Interviewer: The target is a two-component system response regulator: MSDSTAIVHLIDDDAAILKALKRLLITVGHRVEAHQSAESFLERHDRNAPGCAIVDLGLPGMNGLDVQDILAAEHAQCPVIFLTGQADVPATVRAMKAGAVDFLTKPVDADSLLAAVSKALEIDAQARQANARRYTAERRLASLTPREREVFRCVVAGRLNKQIAAELGTVEKTVKVHRARMMEKMGVRTVADLVRLGSLAGA

The starting binder is a nanobody: QVQLQESGGGLVQPGGSLRLSCAASGSWNSNQNVGWYRQAPGKQRELVAAIFPSGRTYYADSVKGRFTISRDNAKNTVYLQMNSLKPEDTAVYYCTATRGLYGALYWGQGTQVTVSS

Modelled complex:
Amino acid sequence: MSDSTAIVHLIDDDAAILKALKRLLITVGHRVEAHQSAESFLERHDRNAPGCAIVDLGLPGMNGLDVQDILAAEHAQCPVIFLTGQADVPATVRAMKAGAVDFLTKPVDADSLLAAVSKALEIDAQARQANARRYTAERRLASLTPREREVFRCVVAGRLNKQIAAELGTVEKTVKVHRARMMEKMGVRTVADLVRLGSLAGA
Amino acid sequence: QVQLQESGGGLVQPGGSLRLSCAASGSWNSNQNVGWYRQAPGKQRELVAAIFPSGRTYYADSVKGRFTISRDNAKNTVYLQMNSLKPEDTAVYYCTATRGLYGALYWGQGTQVTVSS
Repeated sequence: MSDSTAIVHLIDDDAAILKALKRLLITVGHRVEAHQSAESFLERHDRNAPGCAIVDLGLPGMNGLDVQDILAAEHAQCPVIFLTGQADVPATVRAMKAGAVDFLTKPVDADSLLAAVSKALEIDAQARQANARRYTAERRLASLTPREREVFRCVVAGRLNKQIAAELGTVEKTVKVHRARMMEKMGVRTVADLVRLGSLAGA
Repeated sequence: QVQLQESGGGLVQPGGSLRLSCAASGSWNSNQNVGWYRQAPGKQRELVAAIFPSGRTYYADSVKGRFTISRDNAKNTVYLQMNSLKPEDTAVYYCTATRGLYGALYWGQGTQVTVSS
């Protein structure tokens, strides 16, 4: 659970709230960066760094929902928890549509906040792991020669080596060689894993 | 890609109960926001209930205490238990879900709920 590189961002224009929440989060072992404005957070945020953001909806200027819209438009990996002095239906609808992890009212219950942060960091870690797997699958698929890619397509379609040889105008021995090299480059031992890896890469 | 299918609607007398179900195909997990909306004839869609990845639930004032949203991840299904139904609850009910951090909102086909004496 604790990724020692993950950063919990706090965005609230109230310095007292920032101080209190920062102290709470640091006490349980989180790395914390506090920001008094949405602009400061967006300027300083490293979209490649693991973490999450706790964002006050009532920020002056650029509000908390605007922050989430910008992060979504940038495809940023930053799960968001909203804080609000008052939950209303329009804000809840927007938060839900934007994929917020949680939507908490002030005054914030410590256990609720810590649970929401833990969930947000879990979501972030899962998303980053999935992206890494997809990137690796895409690179492996791109490393296949044209012939190996033809064999890949046939294998994932469930064809036997004899059938692949007939379709490609070659012999089974040649298909076995290409299949072995393709499986090695894809880093899998079974057809089931090959199909799963191909699906991950969009093939 | 998630596809959503609602069920459980129907005709019921005032004071009665219904349980709506929303089943998902494809990738579904506890990381998605799920909402129930309704649309009565001649009115705009309104959010009735939502459940966040944290497990936090939200209910419109008009249904608080009468409706309960819940999630069964093992069955890949979200429920809306509707008790003490009133004629004002008559509407088409829609299940919605988001895809994590990207915020794409998927809608089901809707299920009719009719409350009449």

All structures and changes in binding here are predicted, not measured.

Does predicted binding get worse or better with the binder mutation G103Y?

Designer: Worse, most likely. Binder Gly103, numbered sequentially along the chain, sits in CDR3 and just grazes the target's Lys97, Ala98 and Gly99. Tyrosine may be too bulky there, though the variant has no reliable pose to confirm it. The starting design remains the parent sequence.

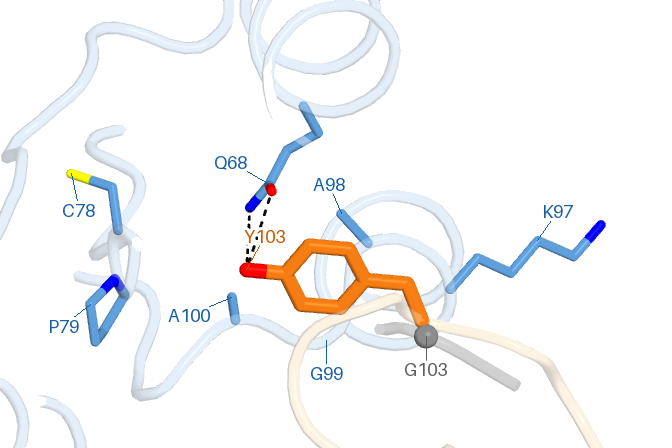
G103Y, with the old residue gray, the new one orange, and target residues including Lys97, Ala98 and Gly99 blue. Here and below, any dashes link polar atoms that lie close in one sampled model; the text counts only contacts that most of the models share.

Interviewer: How would you characterise the impact of N31D with T98G on the bound state?

Designer: It is predicted to be greatly destabilised, so neither is kept. In CDR1, Asn31 hydrogen-bonds to target Lys119 and Gln126 and touches Ile123, while CDR3's Thr98 rests against target Lys97. Aspartate lacks the amide's hydrogen-bond donor, and glycine removes a packing side chain. Either could matter, but the new contacts are uncertain.

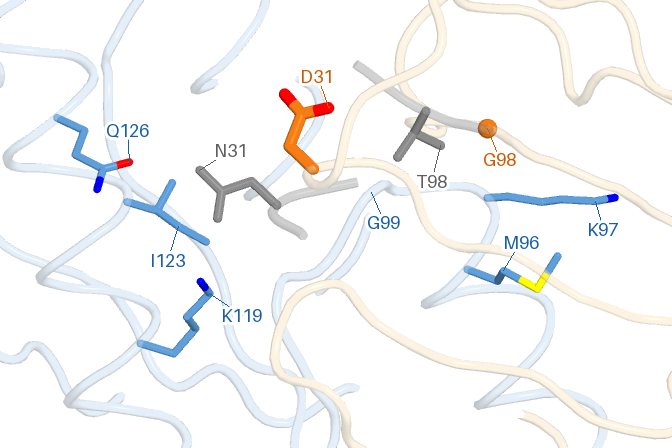
N31D and T98G, with target Lys97, Lys119, Ile123 and Gln126.

Interviewer: Is P53N bad news for modelled binding?

Designer: Yes, very bad news in the prediction, and proline stays. Pro53 in CDR2 lies against target Val101. The variant cannot be placed with confidence, but I infer that a flexible, polar asparagine replaces neither the ring's nonpolar contact nor its restraint on the loop.

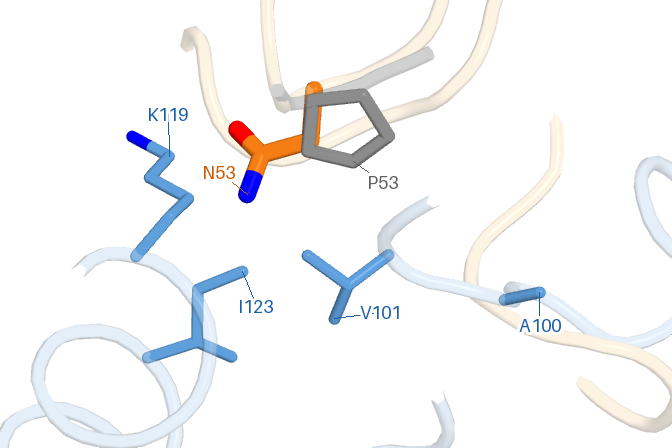
P53N overlaid on the parent pose, with target Ala100, Val101, Lys119 and Ile123.

Interviewer: Imagine a binder differing from the parent sequence only by N31I, N33L, F52L and R56I. How would its predicted affinity compare?

Designer: Far lower affinity is expected, and the set is dropped. Asn33 in CDR1 hydrogen-bonds to the backbone of target Met96 and Ala100. In CDR2, Phe52 nestles among target Thr92, Ala95, Met96, Ala100, Val101 and Phe103, and Arg56 forms a salt bridge with target Asp102. Aliphatic side chains cannot make those polar bonds, or binder Asn31's, and leucine covers less surface than phenylalanine. The trial cannot separate these effects.

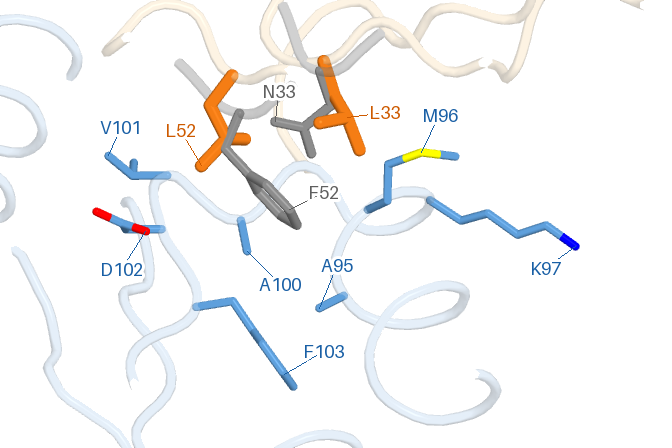
F52L and N33L overlaid on the parent pose, with target Met96, Ala100 and Phe103.

Interviewer: Suppose N31Q, R56Q, Y102H and L105E are introduced. What happens?

Designer: Binding is predicted to weaken, so the parent sequence stands. In CDR3, Tyr102 touches target His75 and hydrogen-bonds to Gln77, while Leu105 leans on target Lys97. Glutamate might seem a natural partner for that lysine, but it sacrifices nonpolar surface. The binder also loses Arg56's charge, lengthens the amide at 31 and shrinks the ring at 102. Without a dependable pose, the cause stays open.

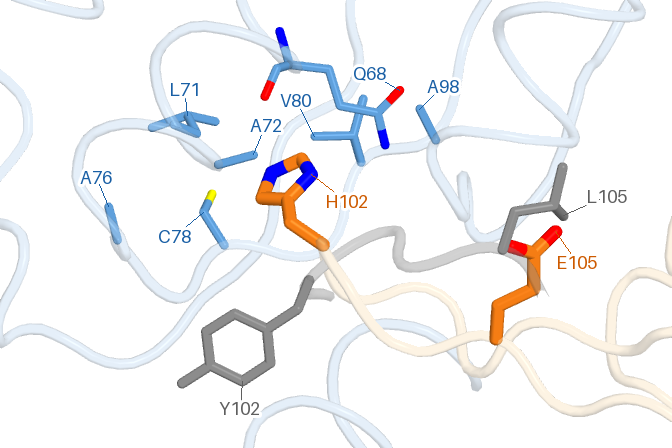
Y102H and L105E, with target Gln68, Leu71, Ala72 and Ala98.

Interviewer: What does S54K do to computed affinity?

Designer: It reduces it sharply in the prediction, and serine stays. Ser54 in CDR2 pairs backbone to backbone with target Val101, and also hydrogen-bonds to that backbone and to target Asp102. Although lysine could in principle attract the aspartate, this spot probably suits a short hydroxyl that bonds at close range.

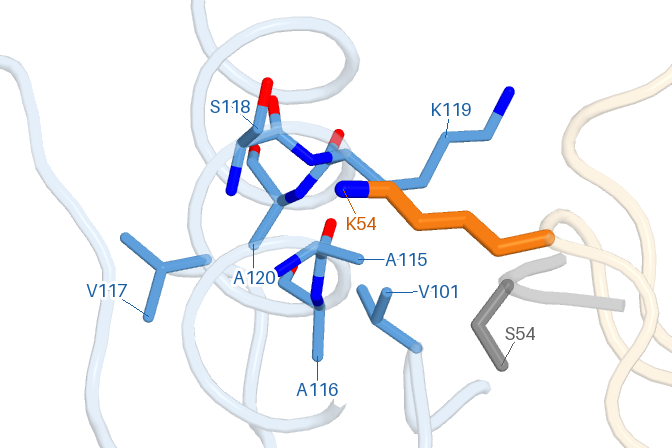
S54K overlaid on the parent pose, with target Val101, Ala115, Ala116 and Lys119.

Interviewer: Is predicted binding better or worse with G35D and F52M?

Designer: Much worse, most likely, and both are discarded. Gly35 in CDR1 only brushes target Met96, so aspartate may push a charge against a nonpolar side chain. Methionine at binder position 52 stays hydrophobic but lacks the flat, rigid ring. Both explanations are inferences, since no clear pose emerges.

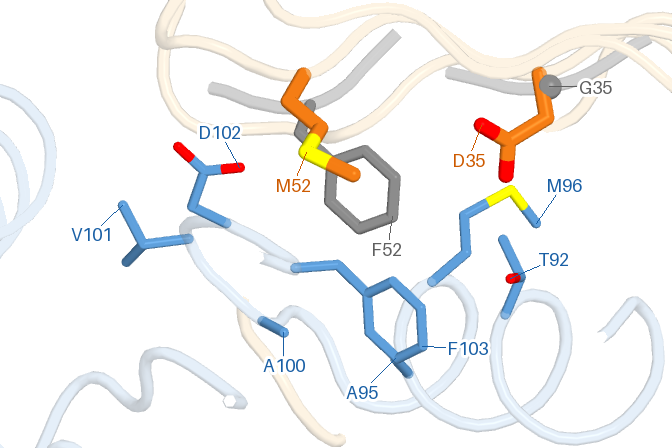
F52M and G35D overlaid on the parent pose, with target Thr92, Met96 and Phe103.

Interviewer: How do N33I, F52L, G100Y and L101Q affect the bound state?

Designer: The modelled complex is strongly destabilised, so none carries forward. In CDR3, Gly100 has no steady contact and Leu101 only skims the target, including Gln77 and Pro79. Losing binder Asn33's hydrogen bonds and Phe52's ring seems the likelier cause, though nothing here isolates it.

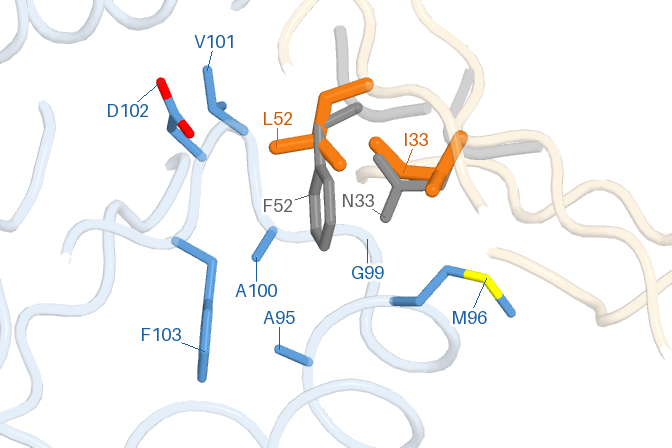
F52L and N33I overlaid on the parent pose, with target Met96, Gly99, Ala100 and Phe103.

Interviewer: Are Y58F and L105F bad news for modelled binding?

Designer: No, they are very good news in the prediction, and both enter the parent sequence. Tyr58 in CDR2 contacts target Val89 and Thr92; phenylalanine keeps those and adds Asp88. Binder Phe105 retains leucine's contact with target Lys97 and also reaches Met96. Elsewhere, framework Leu47 gains target Thr92, while binder Asn33 loses its packing against target Gly99, and framework Tyr37 against Met96. Nonpolar rings seem to suit this largely helical surface, but neither mutation can take the credit alone.

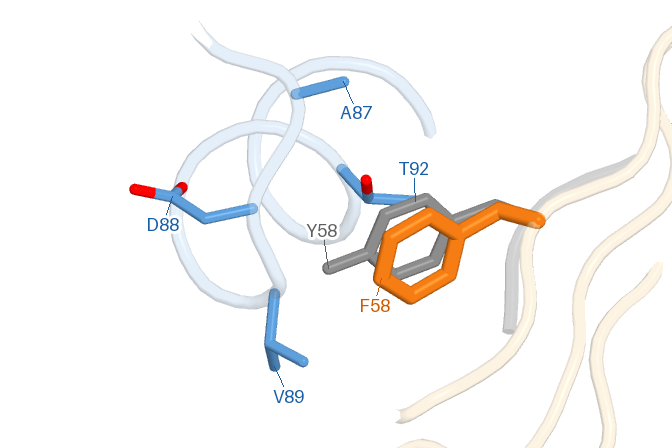
Y58F, with target Ala87, Asp88, Val89 and Thr92.

Interviewer: Picture that new parent sequence with F52N and S54G. How does its expected affinity compare?

Designer: It is predicted to be far lower, so both are rejected. Asparagine is small and polar where binder Phe52 covers a mostly hydrophobic patch around target Met96 and Val101. Glycine could keep Ser54's backbone pairing, but has no hydroxyl for target Asp102. The variant's own contacts cannot be assigned reliably.

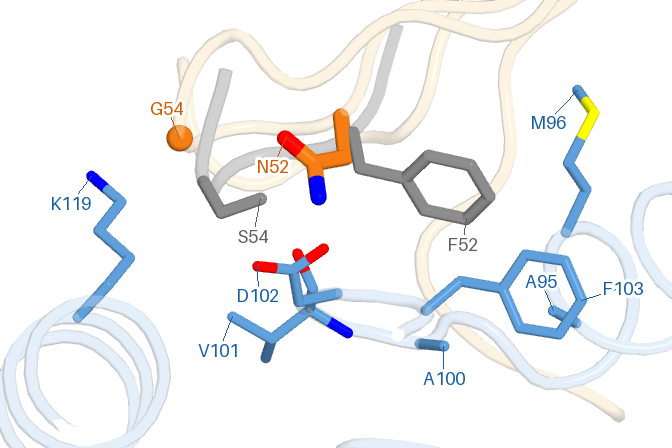
F52N and S54G overlaid on the parent pose, with target Met96, Val101 and Asp102.

Interviewer: Suppose the binder takes N29S, R99G, L101Q and A104S. What follows?

Designer: Predicted binding improves, and all four join the parent sequence. Position 29 in CDR1 and positions 99 and 104 in CDR3 have no steady target contact before or after. Binder Leu101 by now rests on target Gln77, and glutamine gives that up. The contacts do not explain this gain.

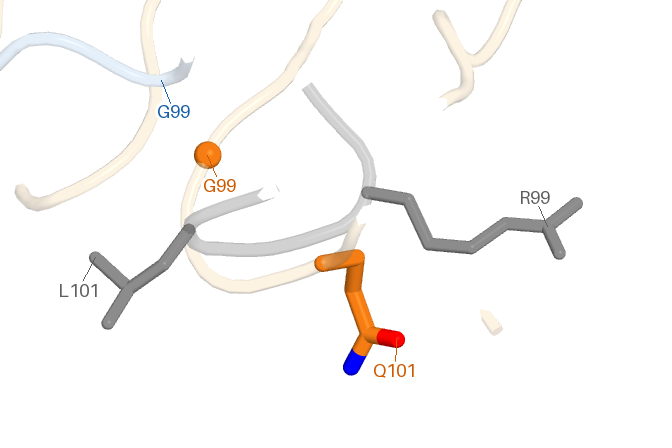
L101Q and R99G, with the old binder overlaid on the new pose and target Gly99 drawn.

Interviewer: What do N33R and F52Y do to computed affinity?

Designer: A large reduction is predicted, so neither is adopted. Arginine is probably too long to reproduce binder Asn33's bonds to the backbone of target Met96 and Ala100. Tyrosine preserves Phe52's ring but brings a hydroxyl into largely nonpolar surroundings. With no trustworthy pose, either or both could be responsible.

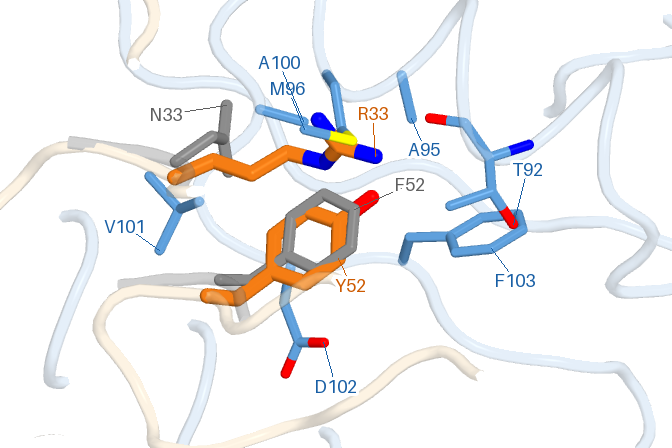
F52Y and N33R overlaid on the parent pose, with target Ala95, Met96, Ala100 and Phe103.

Interviewer: Does predicted binding get worse or better with S30D and S54M?

Designer: Worse, most likely, and the parent sequence is unchanged. Ser30 in CDR1 hydrogen-bonds to target Lys119 in the starting design but now has no steady partner, and aspartate finds none. Binder Met54 touches target Val101, Asp102, Ala115, Ala116 and Lys119, yet serine's hydrogen bonds vanish and binder Phe52 loses contact with Val101. The added packing apparently cannot repay those losses.

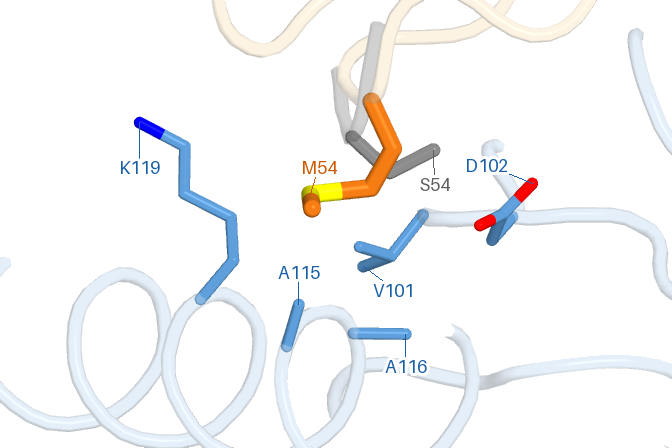
S54M, with target Val101, Asp102, Ala115, Ala116 and Lys119.

Interviewer: What is the impact of N31S, A50M, Y102V and F105D on the bound state?

Designer: It is heavily destabilised in the prediction, and all are left behind. Ala50 in CDR2 sits against target Met96, where methionine may crowd. Aspartate removes binder Phe105's ring from target Met96 and Lys97, and serine may fall short of Asn31's partner, target Gln126. Binder Tyr102 has only glancing contact with target Ala72 and Gln77 at this stage. The new pose is uncertain, and no single mutation can be blamed.

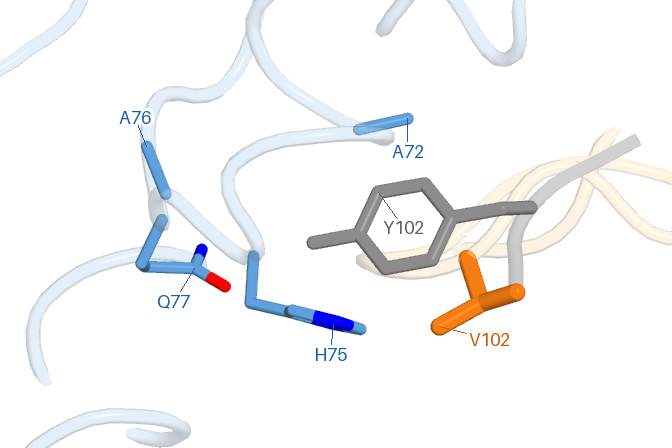
Y102V, with target Ala72, His75, Ala76 and Gln77.

Interviewer: Is S30A bad news for modelled binding?

Designer: No, the prediction is good news, and alanine is kept. Neither serine nor alanine at this CDR1 position holds a steady contact with the target. Removing the hydroxyl might alter the loop's preferred shape, but the contacts offer no explanation.

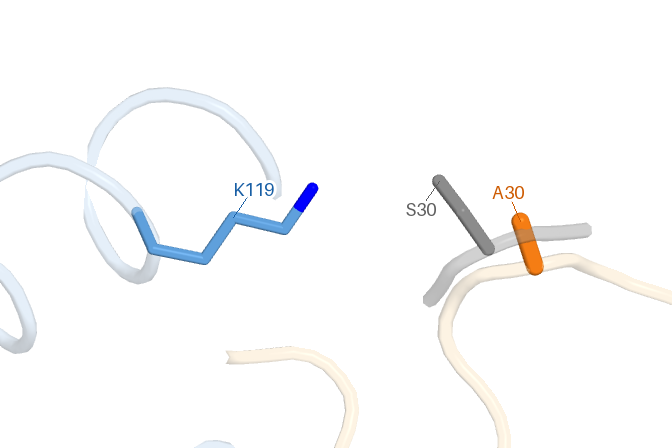
S30A, with target Lys119.

Interviewer: Which design is best overall?

Designer: The one carrying N29S, S30A, Y58F, R99G, L101Q, A104S and L105F. Its interface is confidently modelled, and its predicted binding is far better than the starting design's. Its sequence is: QVQLQESGGGLVQPGGSLRLSCAASGSWSANQNVGWYRQAPGKQRELVAAIFPSGRTFYADSVKGRFTISRDNAKNTVYLQMNSLKPEDTAVYYCTATGGQYGSFYWGQGTQVTVSS

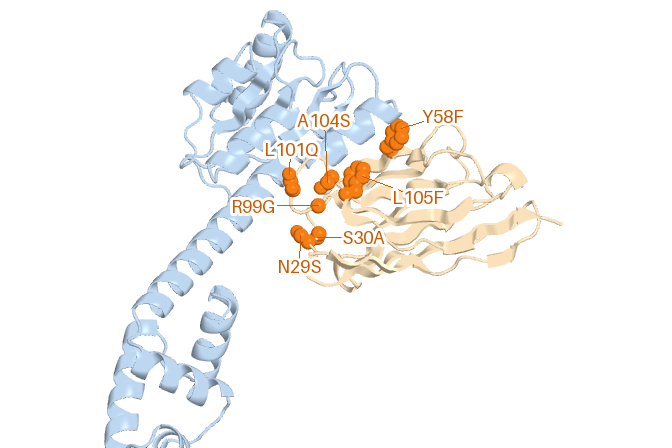
The final complex, with the target pale blue, the binder pale orange and side chains that differ from the start as orange spheres.

Interviewer: What does this target want from a binder?

Designer: The predictions favor an interface centred on CDR2: Phe52 on the hydrophobic patch around target Met96, Pro53 against target Val101, a small hydrogen-bonding Ser54, and a positive Arg56 beside target Asp102. Of these, only Pro53 and Ser54 are tested by single mutations.

Around that core, they favor phenylalanines at binder positions 58 and 105, with Leu47 and a small Ala50 completing the nonpolar packing. Short amides at binder positions 31 and 33 bond to target Gln126 and the Ala100 backbone, respectively. In the final model, binder Gly103 pairs backbone to backbone with target Lys97, and binder Tyr102 lies against target Gln68, Ala98 and Gly99.

The predictions disfavor tyrosine at binder position 103, long side chains at 54, asparagine at 53, and every tested combination replacing Asn31, Asn33, Phe52 or Arg56. They leave room for change at binder positions 29, 30, 99, 101 and 104, where the favored residues are small or polar, uncharged, and free of steady target contact.